Mutational analysis of an antibody Fv designed against a DUF5348 protein

The target was a DUF5348 domain-containing protein from Eubacteriales. Its modelled binding site spanned several strands and their adjoining loops.

Target sequence: MKKALQIEYEPERDRLTLDGWDIHCGQPLEVLLPDQLNGGTWREISIEYSYAKGWYIPGHQEVNPIGLWAREREV

Starting Fv: VH: EVQLVQSGAEVKKPGESLKISCKGSGYTFTDYYIHWVRQAPGQRLEWMGSIDTDNGATAYNQKFKDRFVFSLDTSVSTAYLQISSLKAEDTAVYYCARQNNLFLLYWGQGTTVTVSS VL: DIQMTQSPSSVSASVGDRVTITCSASQGIGFRLNWYQQKPGKAPKLLIYHVNNLLSGVPSRFSGSGSGTDFTLTISSLQPEDFATYYCQYQYEDNATFGGGTKLEIK

Predicted complex (target, then binder):
């Protein structure tokens, strides 16, 4: 299991980071998403950017990527 | 570093037209929406609309879909607000602002428009 | 269209007071709420983005909270420079909506 850290955001660069590294659009990550059960569920996702939506997770637009617990997907 | 610089104050008469410019610098102009916001003297901020700087697509607040036109010249990294058939109620400060991940981080200094006879 | 209702419209307070400003949306907006400060003759200035994220350089006495339709800006101990007008704002896709503003004045 890869180390889990919170996704950070740098407003002046308009970049999301994990462990100090820029997150790129389409990069596979596992994030802890809230669900009906306590503690949430780890899901494999990617983060995308559009002008209209900002930084978002396809299929989970109600969830702000900033501050989510994330870890790199095992290769 | 990122800056939005607007054209200077305007004094106009009813029925005239004007065009306000908003020049972006310190970033790739076509990567971010530009929004226009109006504030009449002593009044609240009013969102007028936005323009996609990559393809020119516009969205207008319904209140401002008549007489107000957004446009671009991407070769000089500039957005424009054109107001035609000016009325006294168009007296306001007009701001441009750059969208940043669902918030407006960078604002122009504002352009004061006075419409009086 | 989403309506943003901000209250109070004005508040009179003293240096050192705790001030709370509220903002209500006509329907759920999730995290898509921002707070701006505006001083006379100046452009608005972002304080807080996405409900509770302080912009770098904003004093820690400012905080944001809320979810769904109800949101709060709190100033824990007013300073002289905090007397200004405060706006909440919803922004998503090609739309943005400002609240009516709250003017914070010296008592």
């Amino acid at each position: 299991m890869k180390k889990a850290l919170q996704i950070e955001y740098e407003p002046e660069r308009d970049r999301l980071t994990l462990d100090g590294w820029d997150i790129h659009c389409g990069q596979p990550l596992e994030v802890l998403l809230p669900d009906q059960l306590n503690g949430g569920t780890w899901r494999e996702i990617s983060i995308e950017y559009s002008y209209a939506k900002g930084w978002y997770i396809p299929g989970h637009q109600e969830v702000n990527p900033i501050g989510l617990w994330a870890r790199e997907r095992e290769v | 570093e990122v800056q939005l610089v607007q054209s200077g104050a305007e004094v106009k008469k009813p029925g005239e037209s004007l065009k306000i410019s908003c020049k972006g610098s310190g970033y790739t102009f076509t990567d971010y929406y530009i929004h226009w916001v109006r504030q009449a003297p002593g009044q609240r901020l009013e969102w007028m609309g936005s323009i996609d700087t990559d393809n020119g697509a516009t969205a207008y607040n319904q209140k401002f879909k008549d007489r107000f036109v957004f446009s671009l010249d991407t070769s000089v990294s500039t957005a424009y607000l054109q107001i035609s058939s000016l009325k006294a109620e168009d007296t306001a400060v007009y701001y441009c602002a750059r969208q940043n991940n669902l918030f407006l981080l960078y604002w122009g200094q504002g352009t004061t428009v006075t419409v009086s006879s | 269209d989403i309506q943003m209702t901000q209250s109070p419209s004005s508040v009179s307070a003293s240096v050192g007071d705790r001030v709370t400003i509220t903002c209500s949306a006509s329907q759920g907006i999730g995290f898509r709420l921002n707070w701006y400060q505006q001083k006379p003759g100046k452009a608005p200035k972002l304080l807080i983005y996405h409900v509770n994220n302080l912009l770098s350089g904003v004093p820690s006495r400012f905080s944001g909270s809320g979810s769904g339709t109800d949101f709060t800006l709190t100033i824990s101990s007013l300073q002289p420079e905090d007397f200004a007008t405060y706006y909440c704002q919803y922004q998503y896709e090609d739309n943005a909506t400002f609240g009516g503003g709250t003017k914070l004045e010296i008592k």

The site included target Y9 and P11 to D14, Y51 to W55, and Q61 to N64. Residues were numbered sequentially along each chain, without an antibody numbering scheme, and binder residues are marked heavy or light. All structures and effects on binding were computed, and none was tested experimentally. Each mutant was made from, and compared with, the best design so far, termed the baseline.

1. The heavy N101Y and L102V mutant was predicted to be a far worse binder than the baseline. In CDR-H3, heavy N101 had rested against target Y9 and W55 and hydrogen-bonded to the W55 backbone, while heavy L102 met target K53. Tyrosine may have been too large to replace asparagine, but the mutant could not be placed reliably.

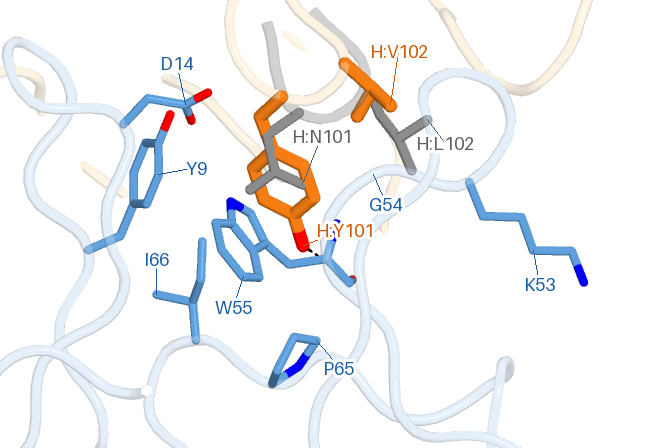
Heavy N101Y and L102V near target Y9, K53 and W55, with old side chains gray, new ones orange and target residues blue. Here and below, any dashes link polar atoms that lie close in one sampled model; the discussion ignores those that don't recur across predictions.

2. Computationally, the binder carrying heavy N101M and L102V bound far less favorably than the baseline. Methionine, although flexible, lacks the hydrogen-bonding amide of asparagine. No dependable structure emerged, however, and the valine shared with the previous mutant could also have been responsible.

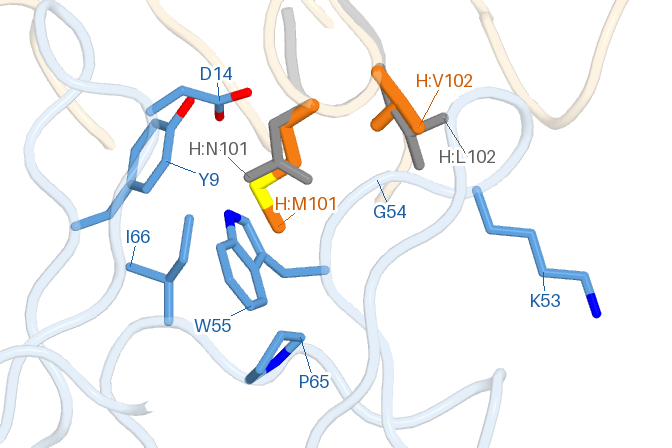
Heavy N101M and L102V near target Y9, K53 and W55.

3. With heavy L102F and light F31L, the modelled complex appeared much less stable than the baseline. Light F31, in CDR-L1, had lain against target V63 and N64. The mutations removed that aromatic ring and added one beside target K53, but the binding mode was too uncertain to show which mattered.

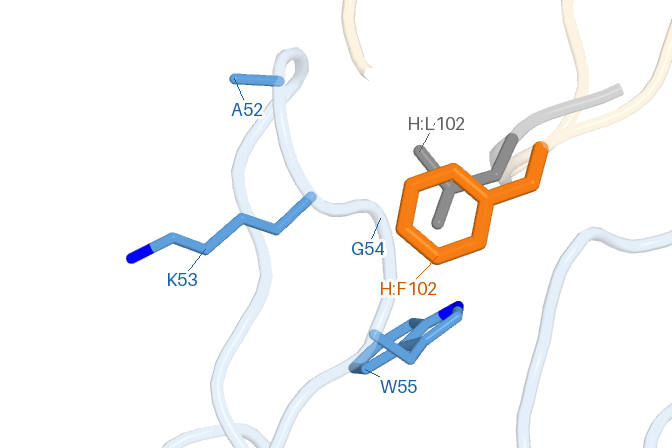
Heavy L102F beside target A52 to W55.

4. Heavy D52E amounted to a predicted gain for binding and was carried forward. This CDR-H2 aspartate had only grazed target Y51, and the longer glutamate kept the charge without finding a consistent partner. The contacts did not explain the improvement.

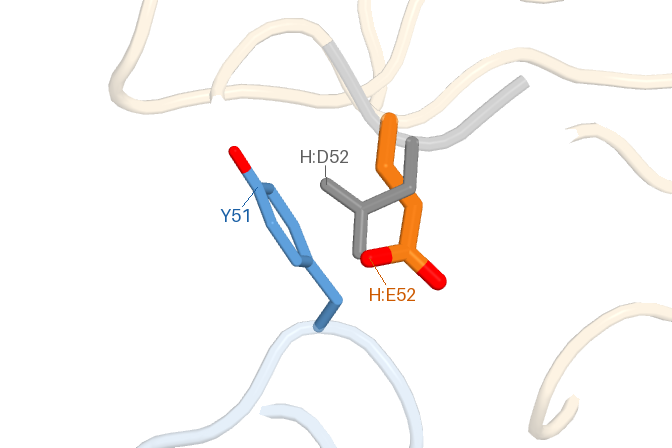
Heavy D52E shown with target Y51.

5. Heavy Q99W and light F31W were predicted to make the Fv bind far worse. Heavy Q99, in CDR-H3, had hydrogen-bonded to the target Y51 backbone, and light F31 had covered target E62 to N64. Either site may have lacked room for tryptophan, although no trustworthy model was available to confirm this.

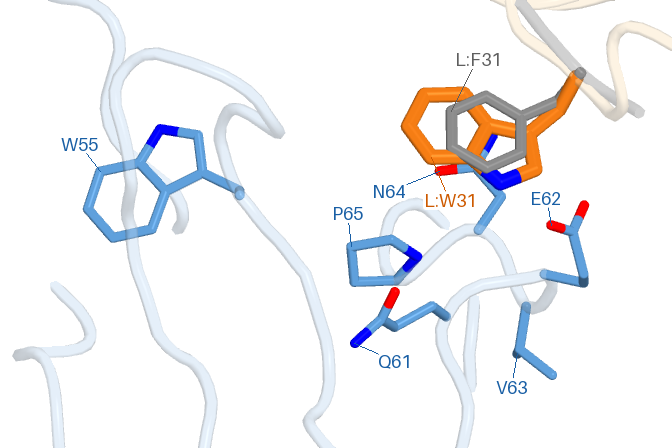
Light F31W near target W55 and Q61 to P65.

6. For heavy L102F and L105N with light Y49F, predicted affinity worsened sharply. Heavy L102 had contacted target K53 and G54, heavy L105 target P11 and E12, and the framework residue light Y49 target Y9 and P11. Disturbed packing was a plausible cause, but the new contacts could not be established.

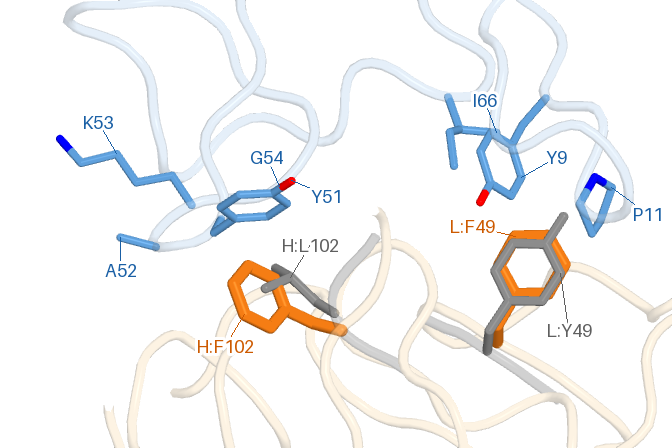
Heavy L102F and light Y49F among target Y9, P11, K53 and G54.

7. The heavy E52D and N100D mutant was expected to be a much poorer binder than the baseline. Heavy N100, in CDR-H3, had hydrogen-bonded to the target P11 backbone, whereas aspartate, which normally cannot donate such a bond, only brushed that residue. Heavy T30 and Y32 lost their bonds to target Y51 and D14 respectively, although heavy D31 gained one to Y51. Repulsion from acidic target D14 may have compounded the cost of reversing heavy D52E.

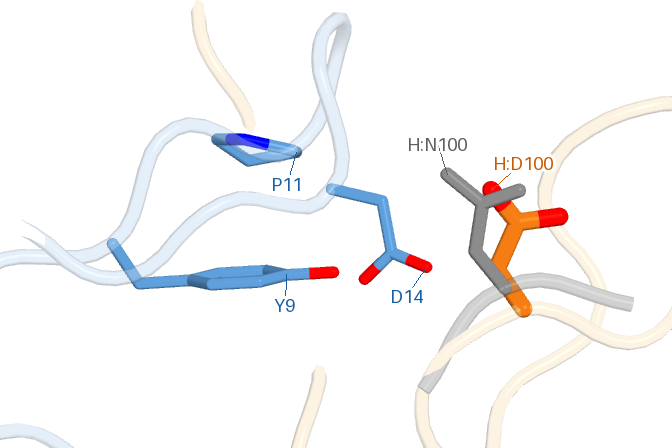
Heavy N100D beside target Y9, P11 and D14.

8. In the calculations, the binder carrying heavy Y33A and light N53K bound more favorably than the baseline, and both mutations were kept. In CDR-H1, alanine still touched target Y51, and heavy D54 gained a hydrogen bond to that tyrosine, perhaps because removing the binder's ring made room. In CDR-L2, the longer lysine lay against target I66, which asparagine had scarcely reached. Heavy L105 lost contact with target P11. Neither mutation could be credited separately.

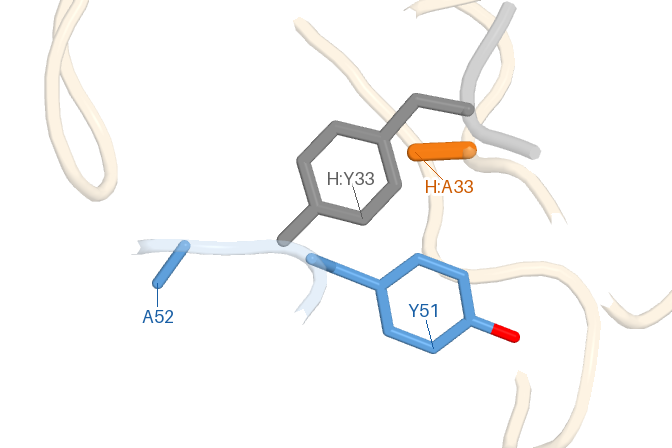
Heavy Y33A beside target Y51 and A52.

9. Carrying heavy N100I and light K53N, the modelled complex appeared less stable than the baseline. Isoleucine stayed against target D14, but its nonpolar side chain could not hydrogen-bond to the target P11 backbone. The light-chain reversion gave up most of the contact with target I66. Renewed contact between heavy L105 and target P11 apparently did not compensate.

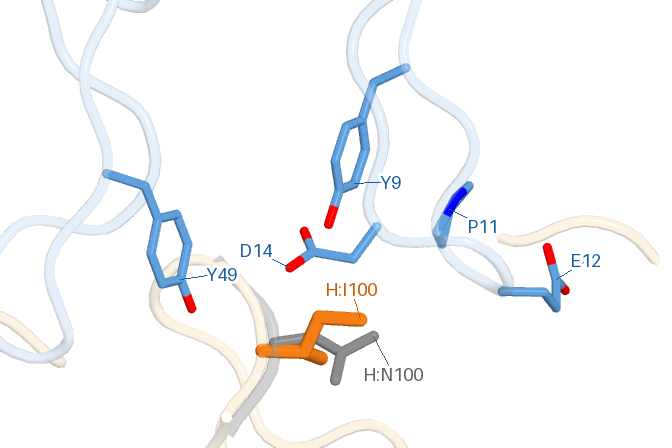
Heavy N100I near target P11, E12 and D14.

10. Light R32H was essentially neutral for predicted binding and was not adopted. The CDR-L1 arginine had hydrogen-bonded to the target Q61 backbone, while the shorter histidine made no lasting contact. Heavy D54 lost a bond to target Y51 and light E93 its packing against target A52, but the heavy N101 backbone gained a bond to target D14. The arginine thus seemed replaceable.

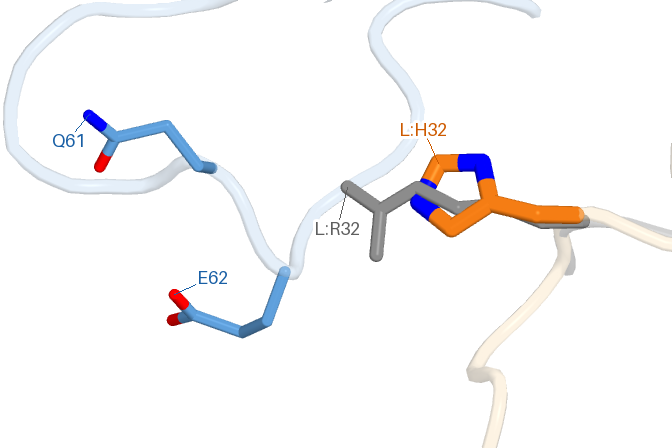
Light R32H beside target Q61 and E62.

11. Heavy L102T with light Q91L and E93D made the Fv bind better in the model, and all three entered the baseline. The smaller threonine largely withdrew from target K53 and G54. In CDR-L3, light D93 kept the main-chain hydrogen bond with target A52 but shifted its packing from that residue to target K53, where a negative charge might be welcome. Light position 91 had no persistent contact before or after, and the heavy N101 backbone gained a bond to target D14. The individual contributions remained unresolved.

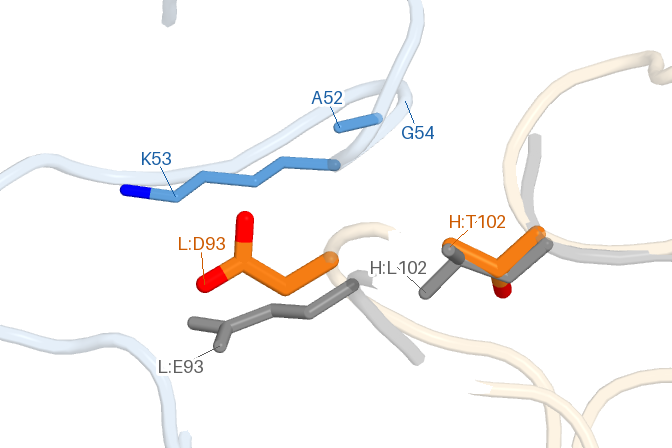
Light E93D and heavy L102T around target A52, K53 and G54.

12. Following heavy N101D and light L55E, computed affinity fell steeply. Heavy N101 had engaged target Y9, D14 and W55, and light L55, in CDR-L2, had rested on target P11. The mutant had no reliable binding geometry, but losing a hydrogen-bond donor and placing charges against largely nonpolar residues were both plausible penalties.

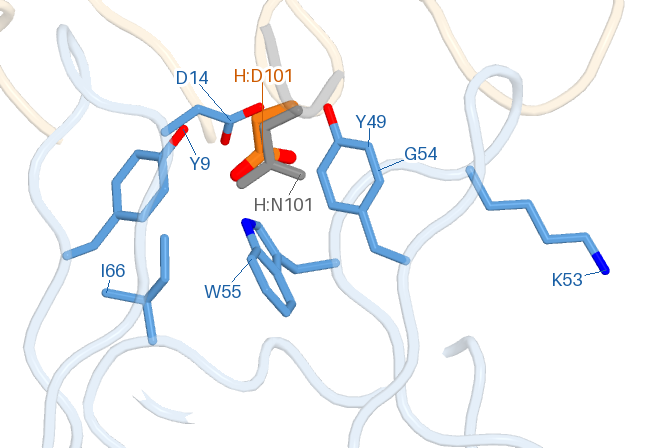
Heavy N101D, superimposed on the earlier design's pose, near target Y9, D14 and W55.

13. The light K53N and D93G mutant was predicted to be about as good a binder as the baseline, which was retained. Asparagine lost contact with target I66 and glycine with target K53, but the bond to target A52, requiring only backbone atoms, survived. New contacts of heavy T102 with target K53 and light Y92 with target Q61 may have offset the losses.

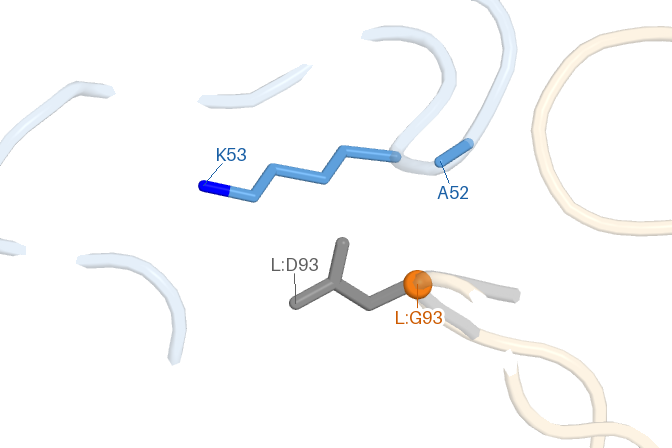
Light D93G beside target A52 and K53.

14. Computationally, the binder carrying heavy R98M and N100K with light D94N bound comparably to the baseline and did not replace it. Heavy K100 remained against target D14 and hydrogen-bonded to the backbone of target E12 instead of P11, suggesting that another donor could serve here. Methionine gave up a marginal contact with target E12, light position 94 still only skimmed target A52, and light Y92 gained a bond to target Q61.

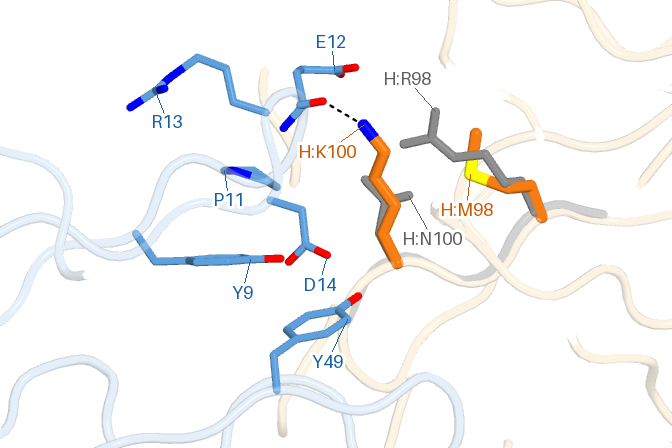
Heavy N100K and R98M near target P11 to D14.

15. With heavy D54E and light D93T, the modelled complex appeared about as stable as the baseline, which stayed unchanged. In CDR-H2, glutamate lost the side-chain hydrogen bond to target Y51 but preserved the backbone bond and packing. Threonine maintained the contacts with target A52 and K53, implying that light position 93 did not require a charge.

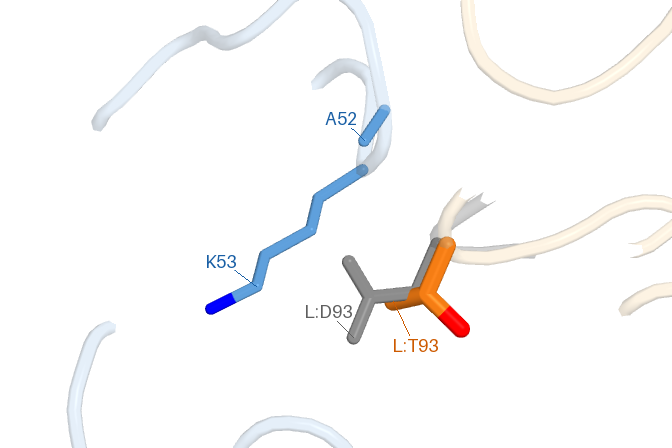
Light D93T beside target A52 and K53.

16. Heavy Y106W with light Y92R represented a predicted loss for binding. In CDR-H3, tryptophan made fuller contact with target E12. In CDR-L3, arginine exchanged the tyrosine's packing against target K53 for a salt bridge with target E62. Heavy T102 and light R32 engaged target K53 while light D93 left it, and heavy D54 lost its backbone bond to target Y51. The added contacts apparently did not repay those lost.

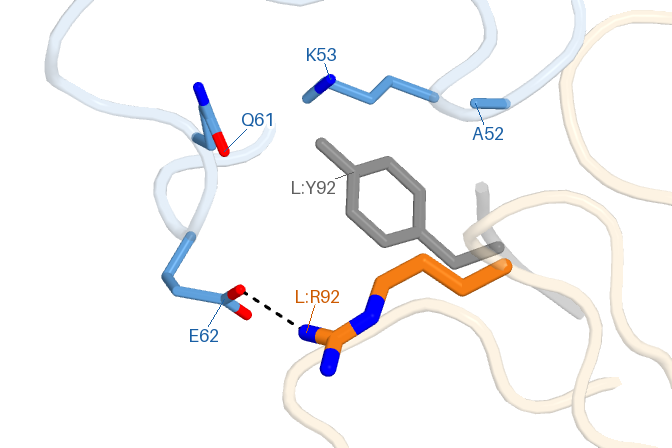
Light Y92R near target K53 and E62.

17. Heavy D54N and light Y92R were predicted to make the Fv bind worse than the baseline. Asparagine preserved the interactions with target Y51, whereas arginine again left target K53 for E62, and light D93 again lost its contact with that lysine. Although never tested alone, light Y92R was the likeliest common cause, suggesting that a ring against the target lysine was worth more than the salt bridge.

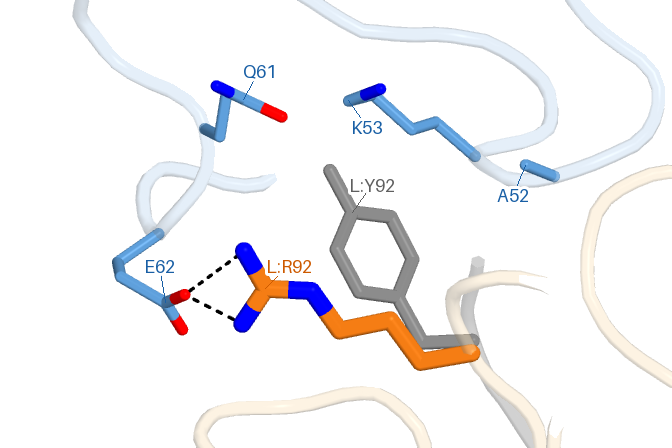
Light Y92R shown with target A52, K53, Q61 and E62.

The best design was mutant 11, which was predicted to bind far better than the starting Fv, with a confidently modelled interface. It carried heavy Y33A, D52E and L102T and light N53K, Q91L and E93D.

Final Fv: VH: EVQLVQSGAEVKKPGESLKISCKGSGYTFTDYAIHWVRQAPGQRLEWMGSIETDNGATAYNQKFKDRFVFSLDTSVSTAYLQISSLKAEDTAVYYCARQNNTFLLYWGQGTTVTVSS VL: DIQMTQSPSSVSASVGDRVTITCSASQGIGFRLNWYQQKPGKAPKLLIYHVNKLLSGVPSRFSGSGSGTDFTLTISSLQPEDFATYYCQYLYDDNATFGGGTKLEIK

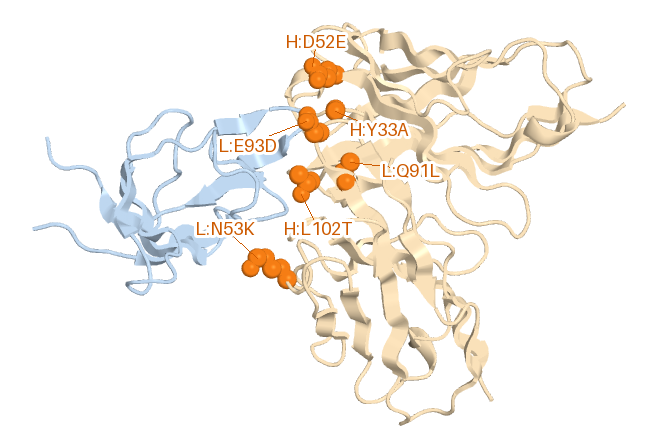
The final complex, with the target pale blue, the binder pale orange and side chains differing from the start as orange spheres.

Overall, the predictions favored a CDR-H3 that hydrogen-bonded to the target backbone, with glutamine at heavy 99, a donor such as asparagine or lysine at heavy 100, and asparagine at heavy 101. Around target Y51 they favored a small heavy A33 and the longer acid heavy E52, both touching it in the final model, together with a polar residue at heavy 54. Aromatic and nonpolar side chains completed the interface: heavy F103 and light Y49 and L55 around target Y9 and P11, light F31 over target E62 to N64, and light Y92 against target K53. Light 93 bonded through its backbone and accepted varied side chains, and light 32 tolerated histidine.

The changes to avoid were inferred only from combined mutations. The predictions disfavored designs with bulky replacements at heavy 99 or 101, acids at heavy 100, heavy 101 or light 55, isoleucine at heavy 100, valine or phenylalanine at heavy 102, leucine or tryptophan at light 31, or arginine at light 92.